The target is a PaaI family thioesterase from a bacterium, and the binder is a 90-residue minibinder.

Target sequence: MTNSGRFDGAAPMPARCLGLTTMHVEPGSVAISGRVDPEYDDDPECIHSLTSATLDVALDRAVRSTLDESHASAVIELTVRYARSFNSANGNLICRASVTQLSEHLGTASAHIVDADENRFVEADATCMIRRI

Starting binder sequence: SIDMIKTPRRSPPGGNPIRITRIGPFVRVVFDRLLNDGEERLVVYFLESPEGNWLIVKYERGDDIYWFAQEVEDEDEAEEKVEEVLRMVQ

Folding the sequences together gives this model.
Amino acid sequence: MTNSGRFDGAAPMPARCLGLTTMHVEPGSVAISGRVDPEYDDDPECIHSLTSATLDVALDRAVRSTLDESHASAVIELTVRYARSFNSANGNLICRASVTQLSEHLGTASAHIVDADENRFVEADATCMIRRI
Amino acid sequence: SIDMIKTPRRSPPGGNPIRITRIGPFVRVVFDRLLNDGEERLVVYFLESPEGNWLIVKYERGDDIYWFAQEVEDEDEAEEKVEEVLRMVQ
Repeated sequence: MTNSGRFDGAAPMPARCLGLTTMHVEPGSVAISGRVDPEYDDDPECIHSLTSATLDVALDRAVRSTLDESHASAVIELTVRYARSFNSANGNLICRASVTQLSEHLGTASAHIVDADENRFVEADATCMIRRI
Repeated sequence: SIDMIKTPRRSPPGGNPIRITRIGPFVRVVFDRLLNDGEERLVVYFLESPEGNWLIVKYERGDDIYWFAQEVEDEDEAEEKVEEVLRMVQ
């Protein structure tokens, strides 16, 4: 089983640090889930930083999941909109990122973080450049 | 070749803060200007990589955002292309 582009199970490092440890990837779609590590419950700035990094990786991976091995992506611009705070008390959270548009050299994606009741905590968007390598 | 997409400007329901983060050591903002008395905005990014150099343009007008991507030889060509984009969008 290859690790490139078909990575199920383990989430990338910023998500794992935050406590979102399980990742599922389909073409154009990424879901990363877990519970915020309680060590951050009194540190909302750290949660914000790790959340931004998690969304960055999730959005980029969603775009990358549509590309073959001869292409790479780079995030050009990321916008994160924090709607409400969260920590370990919110239980299991799901970060979902999906591609919204693709062209030869540009890709856009959107993402959010929700709980089981679909309460939205964060939304994000990214524009990526796609290049041949 | 020039590649272009159009996205809507997203307005979240509520006054949530927006944070813009630039990612990667090879991407930099080389131009960011408000046009037409602040009604429009043009942002130009330059991406330098071993596989080539890229000009990425973000043009905001009204409720729309237009993105353009074009491979360029160097910063001099990028500057020339910015002038071309400015003429296209007036």

The starting design lies across a strand-rich face of the target that mixes greasy patches with charged ones. At one edge, binder D3 uses its side chain to hydrogen-bond S103 and the backbone of E104 and H105 on the target, while the backbone of binder K6 hydrogen-bonds Q101. Binder I5 and A69 sit against target L106. In the middle, binder V27, Y45 and I56 cover target I76, and L47, W54 and I56 cover M129. Charge pairs frame this core: binder K58 with target E77, binder R10 with D125, and binder E51 with R131. Every structure here is a computational model, and every effect on binding is a prediction scored from those modelled interfaces, not a measurement; whether any of these designs really binds is unknown. Each variant below is compared with the parent, meaning the best design so far, which at first is the starting design.

The first variant carries I23->L and F68->M. It scores about level with the parent, which is kept. Both positions lie on binder strands at the margin of the contact. I23 only grazes target I76, and L23 does little more, adding a light touch on E77; residue 68 makes slight contact with L106 before and after. Swapping one greasy side chain for another at such lightly used positions probably changes little.

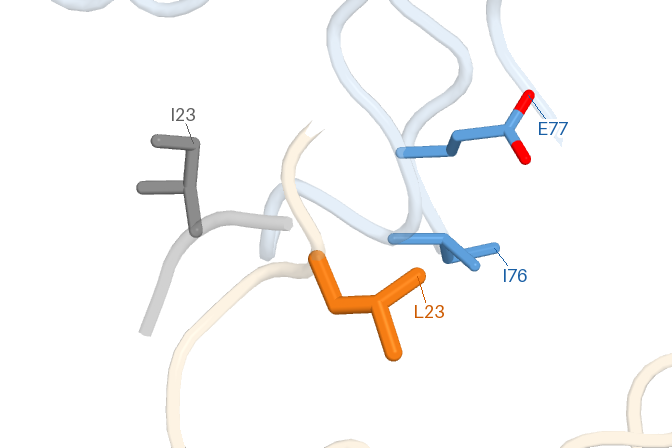
Close-up of I23->L, with the old side chain in gray, the new one in orange and target residues I76 and E77 in blue, the old binder laid onto the new pose. Only one of the repeated predictions is pictured each time, with dashes for its possible hydrogen bonds; the text counts only contacts that most of the models share.

Next comes R10->Q, in a binder loop. Predicted binding is essentially unchanged, so the parent stays. R10 lies against target D125 and forms a salt bridge with it; Q10 keeps the contact but, being uncharged, gives up the salt bridge. Elsewhere, binder R22 gains a salt bridge with target D56, which may offset part of that loss.

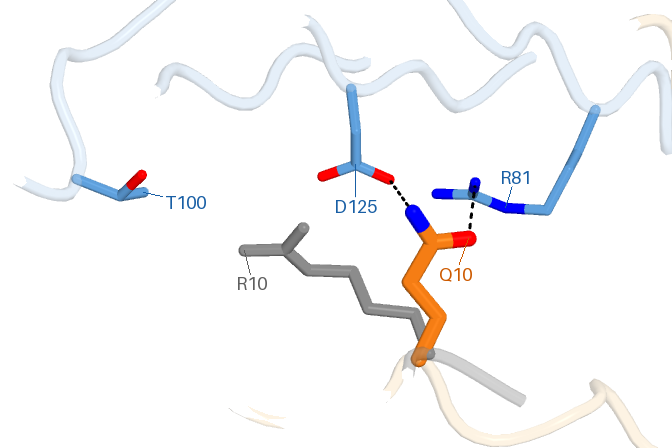
Close-up of R10->Q with target residues R81, T100 and D125.

The following variant has V27->L, in the loop that covers target I76. It is inferior by the score, and the parent is retained. V27 rests firmly against I76, whereas L27 makes only glancing contact, and binder Y45 loses its own packing there. New contacts made by I5 and I18 do not rescue the prediction. The larger leucine probably fits this spot less well than valine.

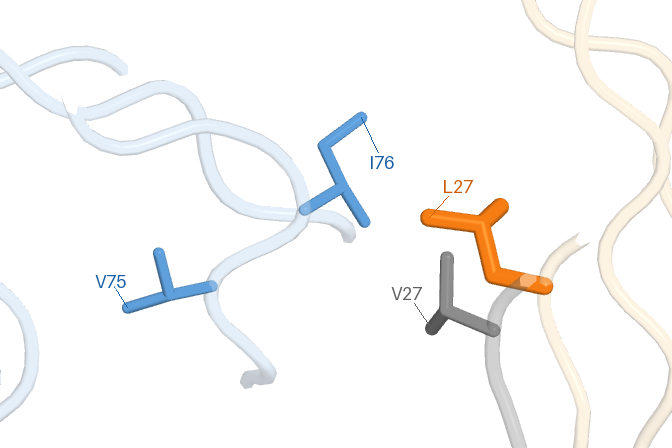
Close-up of V27->L with target residues V75 and I76.

R19->Y changes a position on the binder's second strand. The score barely moves, and the parent is carried on. R19 has only slight contact with target T79 and V80, while Y19 settles against R81. The aromatic ring gains a neighbour, but the contacts do not show why that brings no predicted benefit.

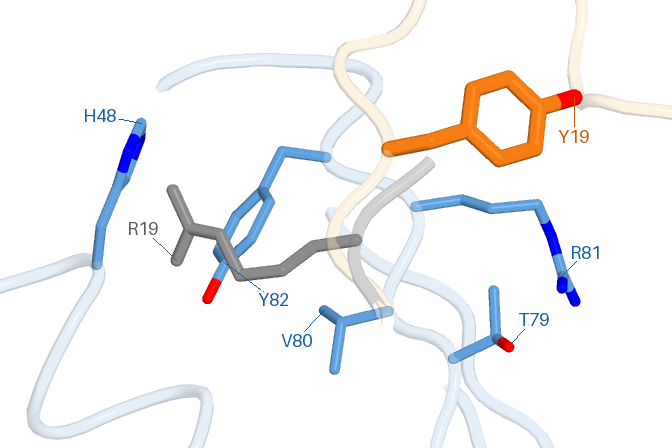
Close-up of R19->Y with target residues H48, T79, V80, R81 and Y82.

P17->F and K58->S are then made together. This variant is predicted to impair binding, and the parent remains in place. F17 gains packing against target R81, where P17 had only brushed Y82. K58, however, had paired with target E77, and the short, neutral S58 holds no lasting contact. Losing that charge pair is a plausible cause, though the two substitutions are not separated.

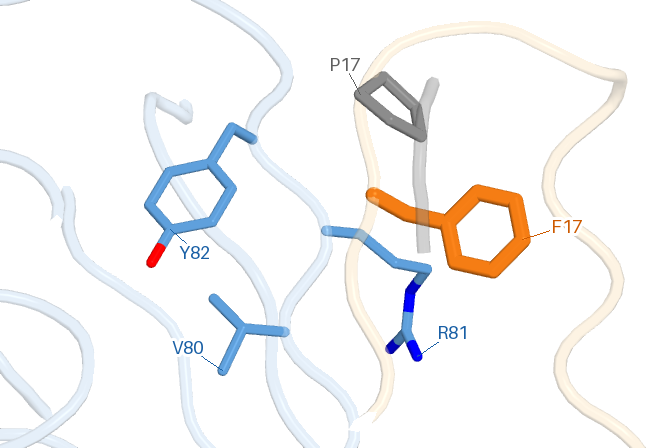
Close-up of P17->F with target residues V80, R81 and Y82.

R10->H returns to the loop near target D125. It ranks level with the parent, which is not replaced. The salt bridge disappears, and H10 lightly touches R81, E123 and D125 instead. As with glutamine, a polar side chain appears to be tolerated here even without the full charge pair.

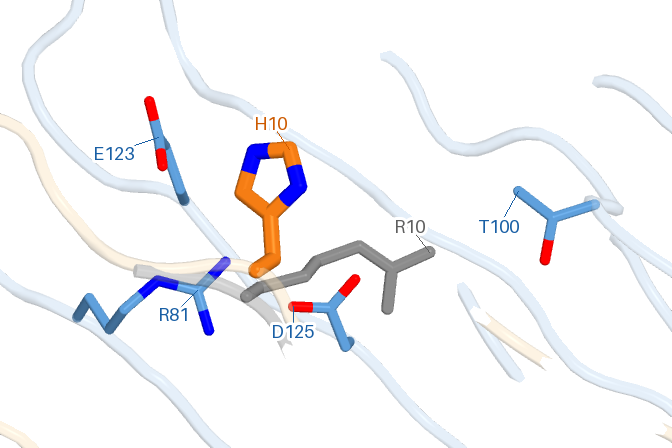
Close-up of R10->H with target residues R81, T100, E123 and D125.

Another double variant combines P12->S with I23->M. By the score it is inferior, and the parent holds. P12 packs against target R81, but the smaller S12 merely skims it; M23 loses the faint contact that I23 had with I76. Binder I18 and R22 pick up contacts with Y82 and D56, evidently without compensating. The weaker packing may matter, but the blame cannot be divided between the two positions.

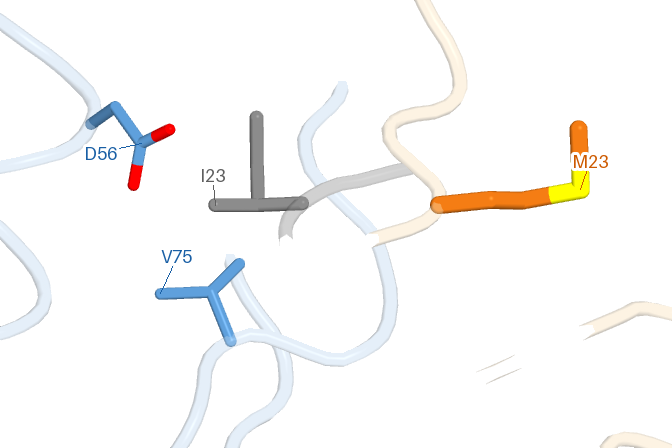
Close-up of I23->M with target residues D56 and V75.

S49->W puts a large aromatic side chain on the fourth strand. Predicted binding stays about the same, so the parent is unchanged. S49 hardly reaches target R131, while W49 covers A74, M129 and R131, and several contacts appear elsewhere. Binder E51 loses its packing on I133. That loss may offset some of the gain, but the contacts alone do not settle why so much added surface earns nothing.

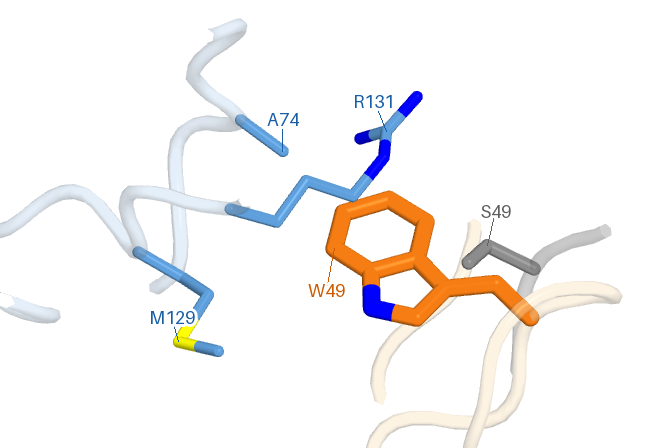
Close-up of S49->W with target residues A74, M129 and R131.

R10->L tests a greasy side chain in the same loop. The variant is predicted to bind less well, and the parent is kept. L10 can neither pair with target D125 nor keep a stable contact of its own, and E51 also loses its packing on I133. Unlike glutamine and histidine, leucine is nonpolar, which probably suits these charged surroundings poorly.

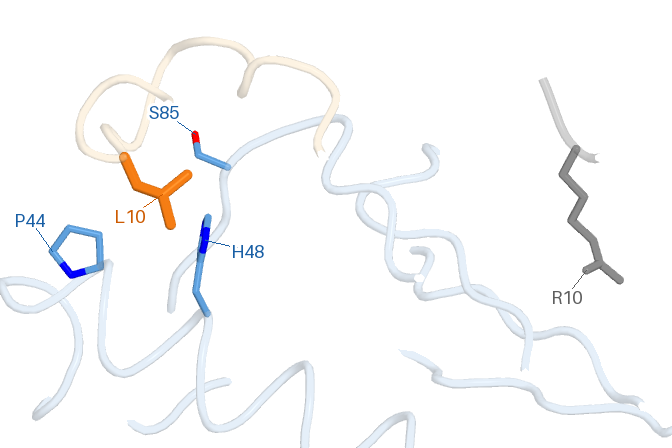
Close-up of R10->L with target residues P44, H48 and S85, the old binder laid onto the new pose.

With R19->Q, the second strand is changed again. This substitution is predicted to improve binding, and the variant becomes the new parent. Where R19 made only passing contact with T79 and V80, Q19 packs against T79 and R81. Binder P13, I18 and W54 also gain packing on R81, Y82 and R131. Removing a positive charge near R81 may help, but Y19 removed it too without benefit, so neutrality alone is not enough; glutamine's polar character may also count.

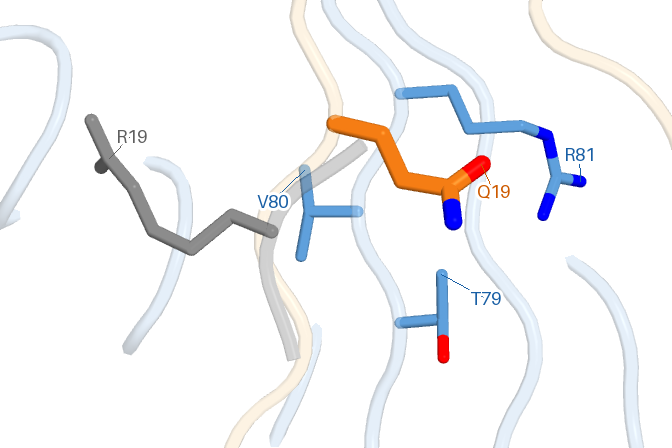
Close-up of R19->Q with target residues T79, V80 and R81, the old binder laid onto the new pose.

On this new parent, R10->K and R22->P are introduced together. The result is far worse by the score, and the Q19 parent is retained. K10 loses the salt bridge with target D125. At the second strand, R22 had hydrogen-bonded S52 and paired backbone to backbone with L78; P22 does neither. The binder's pose shifts, and I18 loses its backbone pairing with Y82. Proline is a poor fit for a paired strand, which is a likely contributor, though the variant does not isolate it from the lysine.

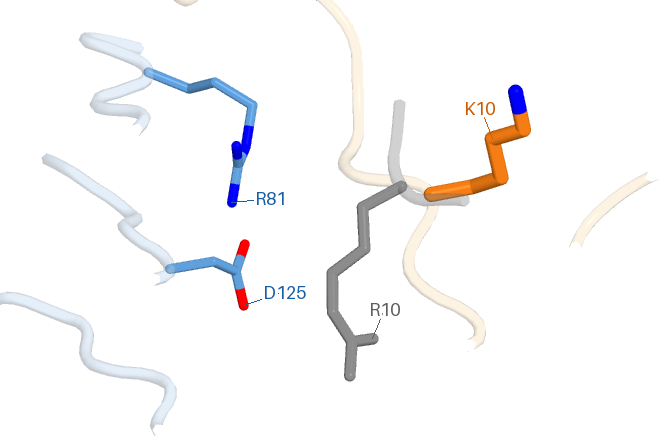
Close-up of R10->K with target residues R81 and D125.

S49->D places an acid opposite target R131. It is neither better nor worse by the score, and the parent stays. D49 forms a salt bridge with R131, but binder E51 loses the one it had with the same arginine. One charge pair seems simply to replace another.

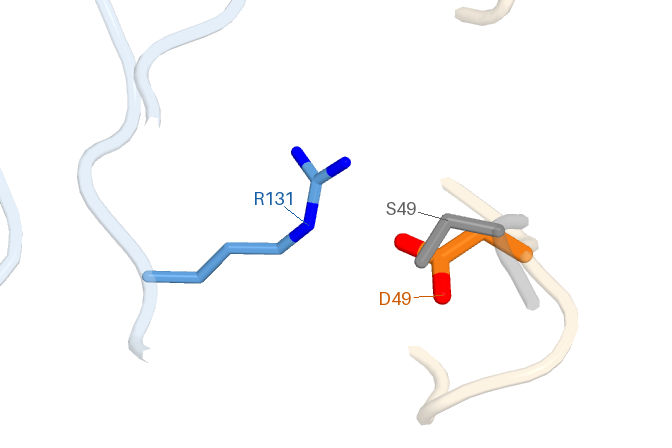
Close-up of S49->D with target residue R131.

T7->V and R22->Y come next as a pair. The variant is superior by the score and becomes the parent. V7 packs against target T108, which T7 had only grazed. Y22 keeps the hydrogen bond to S52 and the backbone pairing with L78, and adds packing on S52, L78 and V80. More nonpolar and aromatic surface against this strand plausibly helps, but the gain belongs to the pair, since neither substitution is tried alone.

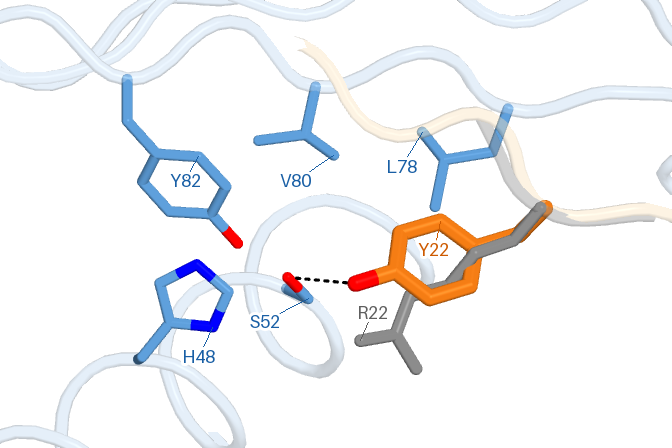
Close-up of R22->Y with target residues H48, S52, L78, V80 and Y82.

P13->F and F68->H follow. Predicted binding is far worse, and the parent is kept. F13 retains the contacts of P13 with target R81 and A83 and spreads onto R120, V122 and E123, while H68 touches L106 as lightly as F68 did. Packing by S49 on R131 and by E51 on I133 is lost. Those losses may contribute, but the contacts do not fully explain so large a drop, nor show which substitution causes it.

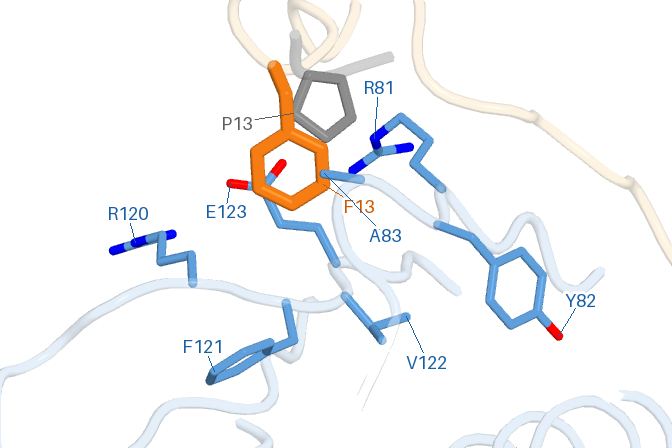
Close-up of P13->F with target residues R81, Y82, A83, R120, F121, V122 and E123.

S49->T makes a small change on the fourth strand. It is predicted to improve binding, and it is carried forward as the parent. Serine and threonine both pack against target R131, so the list of contacts looks the same. Threonine's extra methyl group may fill the space slightly better, an inference the contacts cannot confirm.

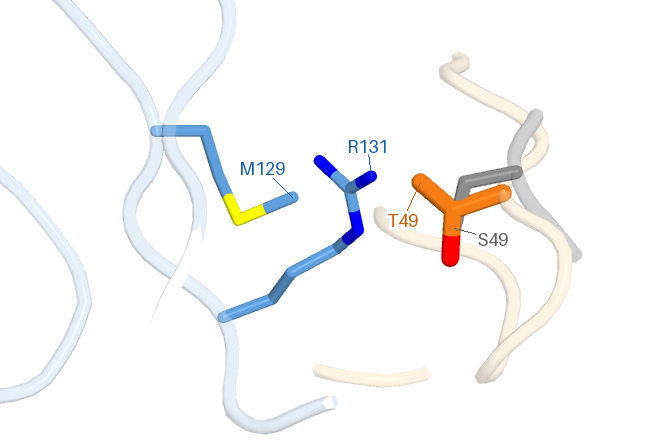
Close-up of S49->T with target residues M129 and R131.

I5->V trims a greasy side chain on the first strand. The score is about equal, and the parent is not replaced. I5 packs against target L106 and T108; the smaller V5 keeps L106 but loses T108. Contact with L106 may be the more important part, as either side chain preserves it.

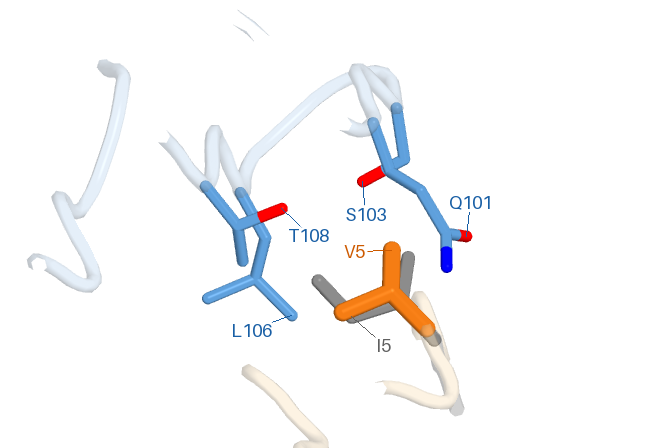
Close-up of I5->V with target residues Q101, S103, L106 and T108.

The best design overall is therefore the parent carrying T7->V, R19->Q, R22->Y and S49->T. It is predicted to bind far better than the starting design.

Final binder sequence: SIDMIKVPRRSPPGGNPIQITYIGPFVRVVFDRLLNDGEERLVVYFLETPEGNWLIVKYERGDDIYWFAQEVEDEDEAEEKVEEVLRMVQ

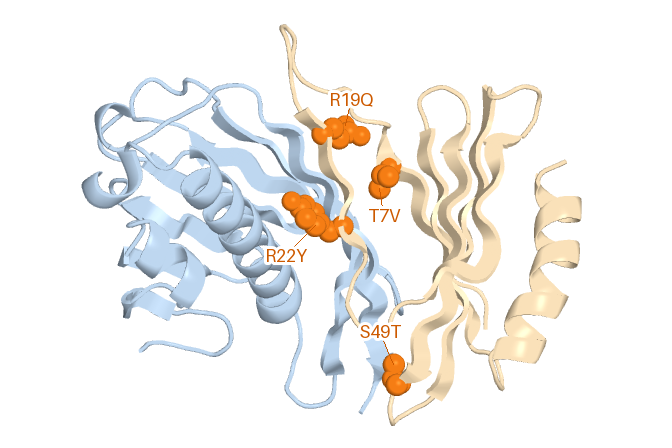
The whole final complex, with the target in pale blue, the binder in pale orange and the side chains that differ from the start shown as orange spheres.

The predictions favor a binder that matches this target's mixture of greasy and charged surface. Over target I76 and M129, the modelled interface relies on nonpolar and aromatic side chains: V27, Y45, L47, W54 and I56. At position 27, valine is preferred to leucine. Near L106 and T108, isoleucine and valine serve about equally at position 5, and V7 belongs to an improved pair.

Along target L78 to Y82, the binder's second strand should keep its backbone pairing. Glutamine is favored at position 19 over arginine or tyrosine. Tyrosine at position 22 combines packing with a hydrogen bond to S52, though its benefit is not separated from that of V7. Proline at 22 is best avoided, with the caution that it was tested only alongside K10.

Charged sites need suitable partners. K58 opposite target E77 and E51 opposite R131 are worth keeping, although the loss of K58 was seen only together with F17. Near D125, position 10 accepts arginine, glutamine or histidine but not leucine; lysine remains doubtful. Beside R131, threonine is the favored choice at position 49, while a bulky tryptophan or a second acid brought no predicted gain over serine. Near R81, P12 and P13 are sensible to retain, since both variants that changed them scored worse, each with a second substitution. More contact is not by itself a better interface: F13 and W49 both touch more of the target without a predicted benefit.